# Changing a nanobody against a TfoX domain, variant by variant

The target was a TfoX N-terminal domain-containing protein from Terriglobia: MPNKKEYLEFVTDWLAPLGEISERGMMGGHVLYCDGVVFALVANNVLYLKADDVTRPRFEALGLGPFRPFPDNPGTMQFHLPPAEFFEDSEVMEEWGWAAVEVGRRAQAKRKPKGPRGRKKK

The starting nanobody, numbered sequentially along its chain: DVQLVESGGGVVQPGGSLRLSCVASGYTVSFYSHGWYRQAPGKEREKVAHIFISGNTRYADSAKGRFTISRDESKNTVYLQMNSLRPEDTAAYYCRARDPLGRLEYWGQGTLVTVSS

Modelled complex:
Amino acid sequence: MPNKKEYLEFVTDWLAPLGEISERGMMGGHVLYCDGVVFALVANNVLYLKADDVTRPRFEALGLGPFRPFPDNPGTMQFHLPPAEFFEDSEVMEEWGWAAVEVGRRAQAKRKPKGPRGRKKK
Amino acid sequence: DVQLVESGGGVVQPGGSLRLSCVASGYTVSFYSHGWYRQAPGKEREKVAHIFISGNTRYADSAKGRFTISRDESKNTVYLQMNSLRPEDTAAYYCRARDPLGRLEYWGQGTLVTVSS
């Protein structure tokens, strides 16, 4: 099911305290960016937050399962459902949202710029 | 048996600085978010600074550029560095800890800051 425009607008508005939220369409969904950092995915009108080894235990402890729309495509398993409180309390949204943005920043740091020209950007 | 104990308040002249401390026991400070709040007599309590579990921070407009929230996991302590203090910063200051789901919330006893000319 494609993402509805009104759902994407709701999610973008809700996430706005984190920073400048933008989106990019991809097959079956949308990837969300905060100030140019990938931190979330929207698929089938459901928001998922980016996770890594630092944050995944918190999702797992709460039974917040990973995004697995295609059992034979494990490359999308690095995104997890937020807790229900995420949509009820903006402080909770920022708590989990910032954690996802930090996952995105750690992922960017691991993918250093190509070539010999290092950039001094943060 | 979570406990938060604030200290570092006192009387200071305008333009002065203070560092408030919030020593936590019963949990590790990096597992909860923390905020500093203040309440002047006859006024509503207001948030002045917040530090998320991620380490990201937020400040009220009245505190930006003057106050810094931080934490030191080795001392299990959250700090509020207050610079360029003004008489309107006079209040009781409270440390708050909150779990990631917002279900549990803990407060310290408070520490008094008086800025007088």

Every structure and binding outcome here was computed, and none was measured.

1. The first variant changed F to P at position 52, in the binder's CDR2, where the ring rested against the target's E94, E95 and W98. Predicted affinity decreased sharply. No reliable bound structure emerged, perhaps because proline offers little of the ring's surface and constrains the backbone.

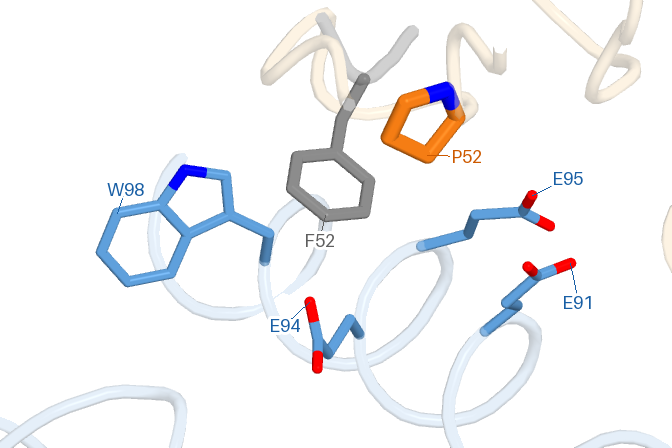
F to P at position 52 near the target's E91, E94, E95 and W98, with the old side chain gray, the new one orange and target residues blue. Here and below, any dashes link polar atoms that lie close in one sampled model; the text goes by what most predictions agree on, which may be fewer bonds.

2. In CDR3, R became H at position 98. The arginine had formed salt bridges with the target's D89 and E91. The prediction was a large loss, with no dependable placement of the binder. Histidine, shorter and mostly uncharged, probably could not serve this acidic patch.

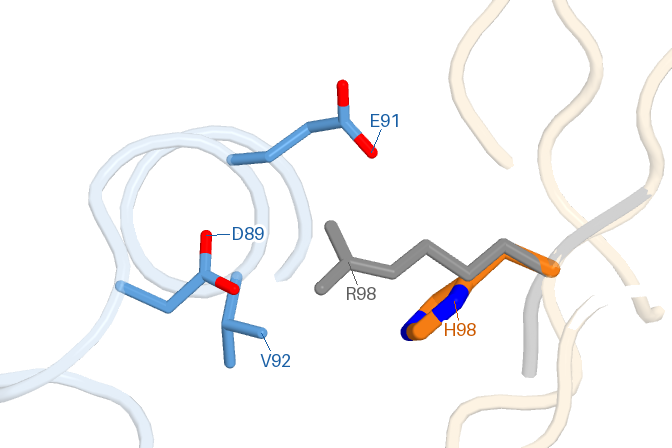
R to H at position 98, laid onto the earlier pose, with the target's D89, E91 and V92.

3. Changing R to T at position 96 replaced another CDR3 arginine paired with the target's E91. This variant came out behind in the prediction. Threonine made no lasting contact, while the binder's H50 left E91 and its R58 lost a hydrogen bond to the backbone of target P17. The salt bridge may have helped seat the wider interface.

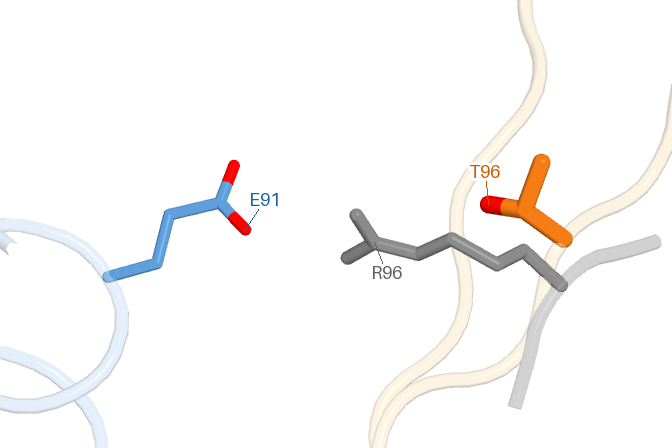
R to T at position 96, with the target's E91.

4. Next came P to A at position 100, a CDR3 residue whose backbone hydrogen-bonded to the target's W96. Predicted affinity increased, making this the best design so far. Alanine kept the bond and also nestled against W96, although the binder's H50 lost touch with E91. Removing the proline ring may have let the loop settle closer.

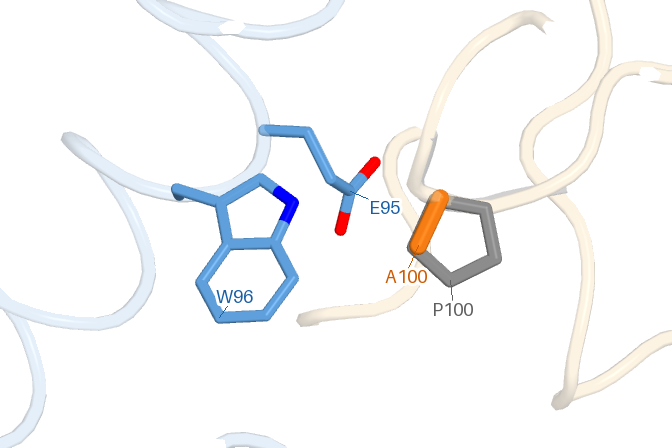
P to A at position 100, with the target's E95 and W96.

5. This variant combined R to K at position 98, A to I at position 100 and G to R at position 102. On the target, the arginine had bridged D89 and E91, the alanine had held W96, and the glycine had only grazed V92. The result was a predicted loss. Lysine reached E91 but not D89, isoleucine touched E95 and W96 without the backbone bond, and the new arginine found no stable partner. The binder's L101 also traded P83, E85 and W96 for the target's R58. The loop seemed to have shifted, but no single change could be blamed.

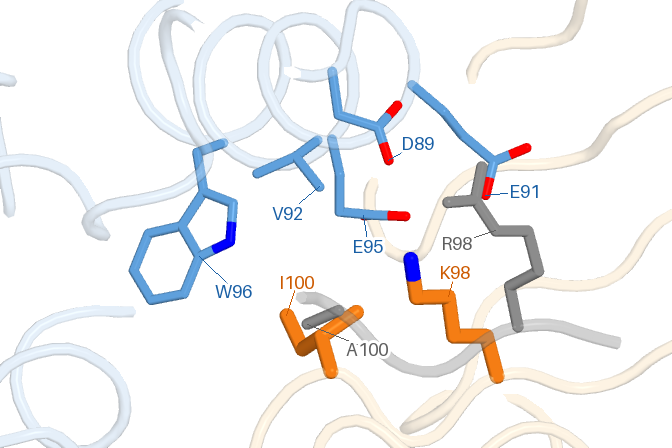
A to I at position 100 and R to K at position 98, with the target's D89, E91, V92, E95 and W96.

6. The binder's ring against E94, E95 and W98 was replaced again, with F to I at position 52. This was predicted to be damaging. Isoleucine kept E95 and W98 but lost E94, and a new hydrogen bond from binder S54 to target E102 did not compensate. A branched chain probably covered this surface less well than a flat ring.

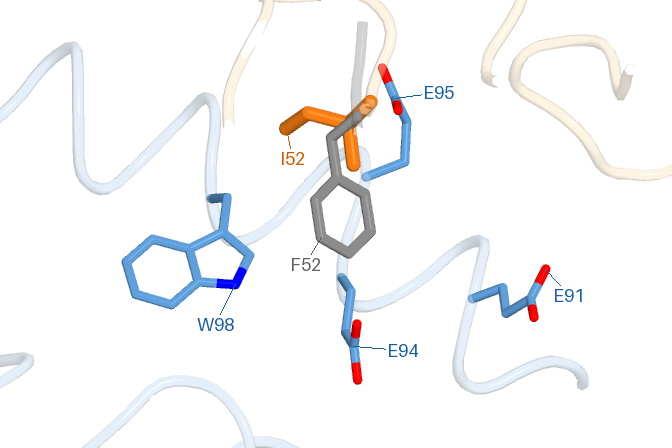
F to I at position 52, with the target's E91, E94, E95 and W98.

7. R to D at position 58 reversed a charge in CDR2. The arginine had made a salt bridge with the target's E94 and a hydrogen bond to the backbone of P17. Predicted affinity fell steeply, and the complex could not be modelled with confidence. Repulsion between aspartate and E94 was a likely cause.

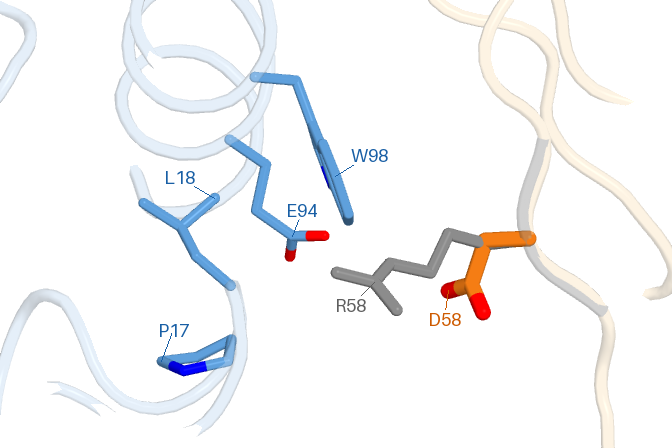
R to D at position 58, laid onto the earlier pose, with the target's P17, L18, E94 and W98.

8. F to L at position 52 offered the target's E94, E95 and W98 another substitute for the ring. The variant came out far behind in the prediction and had no convincing bound structure. Hydrophobicity alone apparently was not enough here, though the contacts did not explain why leucine fared worse than isoleucine.

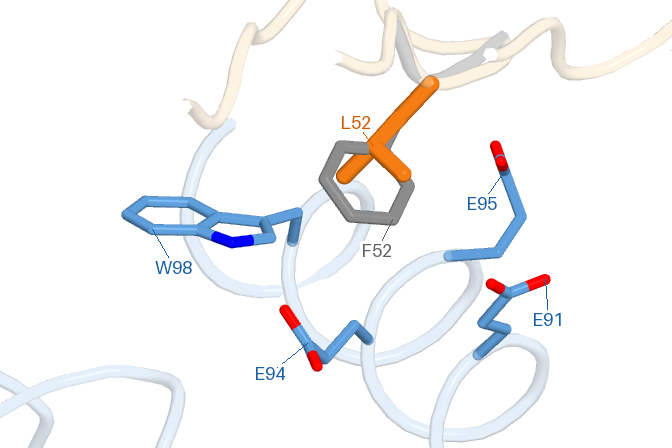
F to L at position 52, laid onto the earlier pose, with the target's E91, E94, E95 and W98.

9. Further along CDR2, S became V at position 54, where serine had just brushed the target's E95 and W98. The change was predicted to be advantageous and joined A100 in the best design so far. Valine lay against the target's A99, and its backbone hydrogen-bonded to E95. A small nonpolar side chain plausibly filled space that serine had left unused.

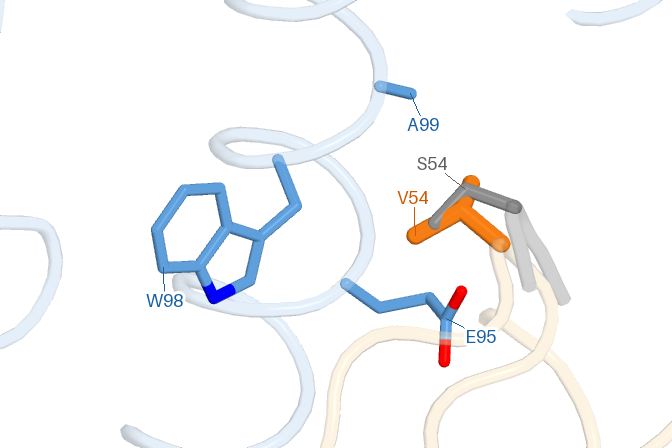
S to V at position 54, with the target's E95, W98 and A99.

10. F to E at position 52, I to A at position 53 and L to K at position 101 came together. On the target, the ring had covered E94, E95 and W98, the isoleucine had touched E95 and bonded to it through the backbone, and the leucine had sat among L62, P83, E85 and W96. A large predicted loss followed, with no trustworthy pose. An acid facing glutamates, a trimmed side chain and a charge in a largely nonpolar patch could each have contributed.

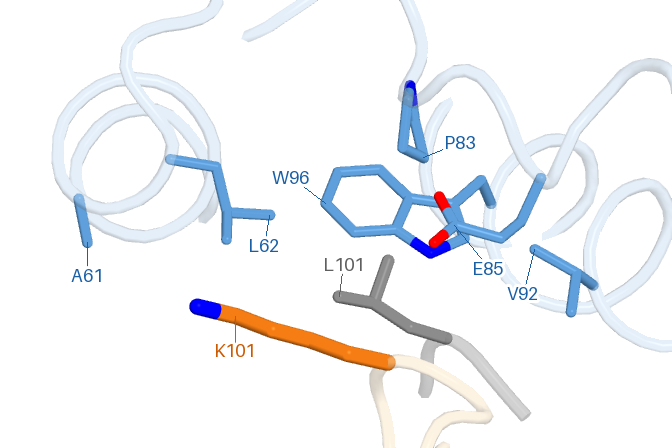
L to K at position 101, laid onto the earlier pose, with the target's L62, P83, E85 and W96 among the residues drawn.

11. R to K at position 58 replaced the binder's link to E94 and the P17 backbone. It was predicted to be tolerated, with no clear gain, and was not kept. Lysine preserved the salt bridge but not the hydrogen bond. Together with the aspartate result, this suggested that positive charge was what mattered.

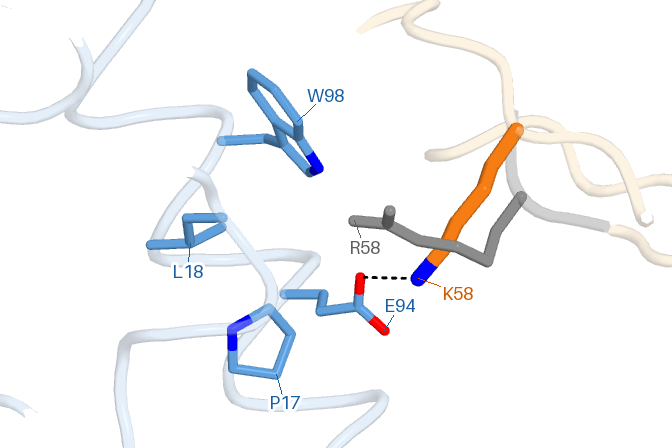
R to K at position 58, with the target's P17, L18, E94 and W98.

12. In CDR1, T became A at position 28, which had no consistent contact with the target. Predicted affinity was essentially unchanged, and the best design so far stood. Alanine made no lasting contact either, as expected for a site outside the interface.

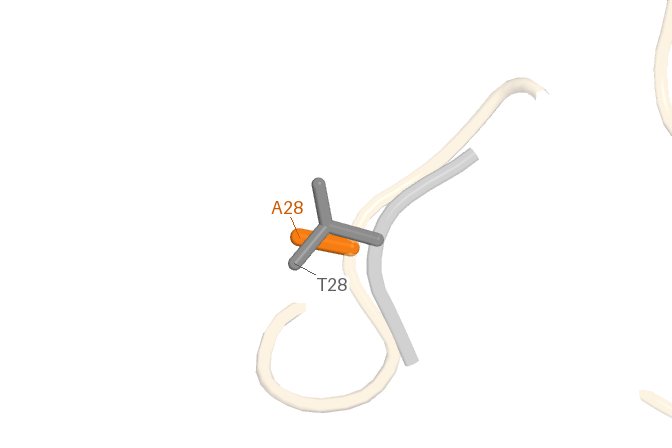
T to A at position 28, with no target residue close enough to draw.

13. N to D at position 56 altered a CDR2 residue that leaned on the target's W98. This was predicted to be severely damaging. Aspartate kept that contact and even hydrogen-bonded to W98, but it also sat against the target's E102, and the binder's K47 lost its salt bridge to E91. Repulsion from E102 likely outweighed the new bond.

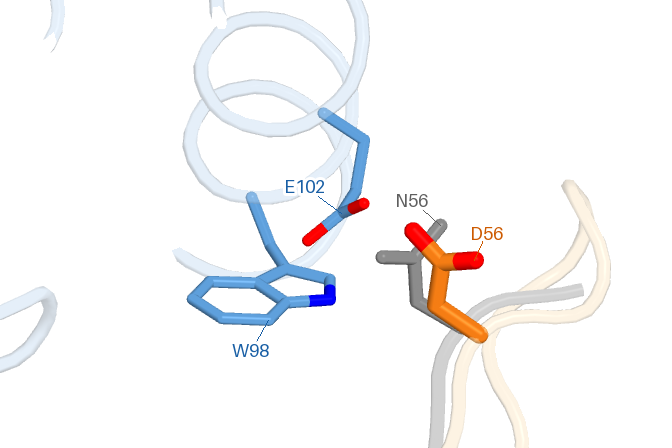
N to D at position 56, with the old binder laid onto the new pose and the target's W98 and E102 drawn.

14. Another combination made I to M at position 53, R to K at position 58 and L to R at position 101. On the target, these residues had contacted E95, then P17 and E94, and then L62, P83, E85 and W96. Predicted affinity decreased greatly. Methionine kept the E95 contacts and lysine kept E94, while arginine gained a salt bridge to E85 but lost W96. The binder's V54 also moved from A99 to E102. Since lysine had been tolerated alone, suspicion fell on the other changes without separating them.

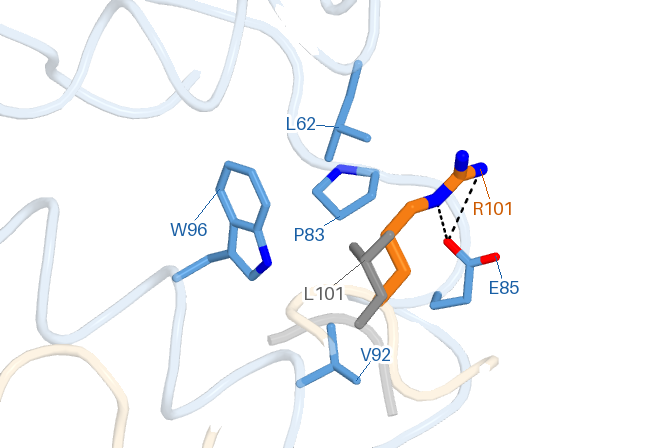
L to R at position 101, with the target's L62, P83, E85, V92 and W96.

15. S to K at position 33 accompanied R to G at position 96 and R to N at position 103. The CDR1 serine had scarcely reached the target's E95, while the arginines had paired with E91 and E85. The prediction showed a heavy loss and no credible complex. Removing those salt bridges was a plausible cause, though the added lysine could also have interfered.

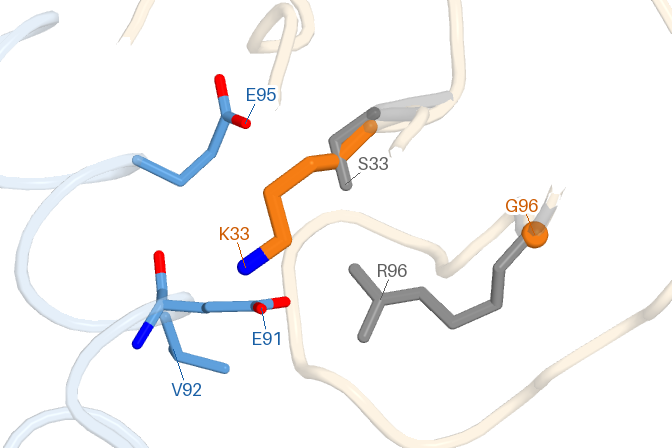
S to K at position 33 and R to G at position 96, laid onto the earlier pose, with the target's E91, V92 and E95.

16. This variant made T to A at position 28, N to V at position 56 and R to K at position 58. The threonine had lacked a stable partner, the asparagine had touched the target's W98, and the arginine had engaged P17 and E94. It came out ahead in the prediction, and all three changes were kept. Alanine stayed off the interface, valine rested on W98, lysine paired with E94, and the binder's H50 regained E91. A nonpolar neighbor may suit W98, and the other changes had been neutral individually, but valine was never tried alone, so the gain belonged to the set.

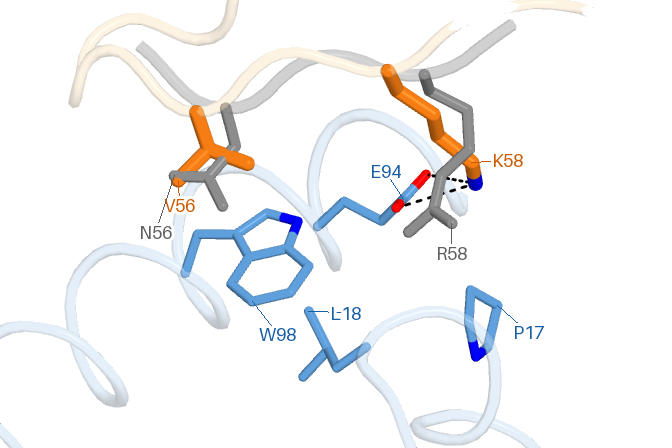
R to K at position 58 and N to V at position 56, with the target's P17, L18, E94 and W98.

That variant was the best overall, far ahead of the start in predicted affinity and with a confidently modelled interface. It carried A28, V54, V56, K58 and A100: DVQLVESGGGVVQPGGSLRLSCVASGYAVSFYSHGWYRQAPGKEREKVAHIFIVGVTKYADSAKGRFTISRDESKNTVYLQMNSLRPEDTAAYYCRARDALGRLEYWGQGTLVTVSS

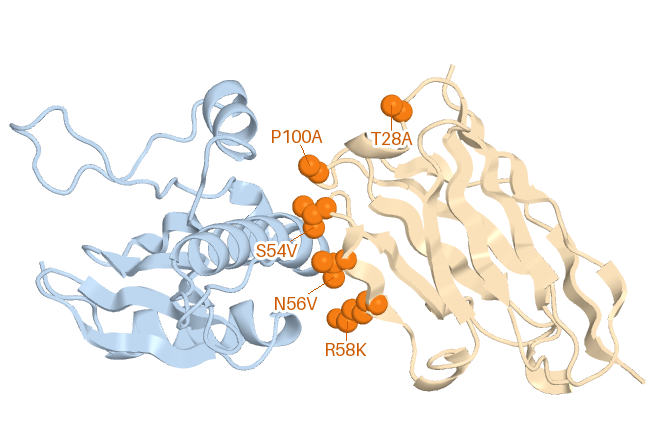
The final complex, with the target pale blue, the binder pale orange and side chains that differ from the start as orange spheres.

For this target, the predictions favor positive side chains facing its acidic residues: the binder's K47 and R96 against E91, R98 against D89 and E91, R103 against E85, and either lysine or arginine at position 58 against E94. Of these, positions 58, 96 and 98 had the most direct support.

They also favor close nonpolar contact along the target's helix from E94 to A99. That means phenylalanine at binder position 52, valine at 54 and probably 56, and a small alanine at 100 beside W96. The best design also retained I53 against E95 and L101 in the patch around L62, P83 and W96, though neither was changed alone.

The predictions argue against acids at binder positions 56 and 58, replacing the ring at 52, and removing the CDR3 arginines. Charge at 101 and bulk at 100 also call for caution, although both were seen only alongside other changes.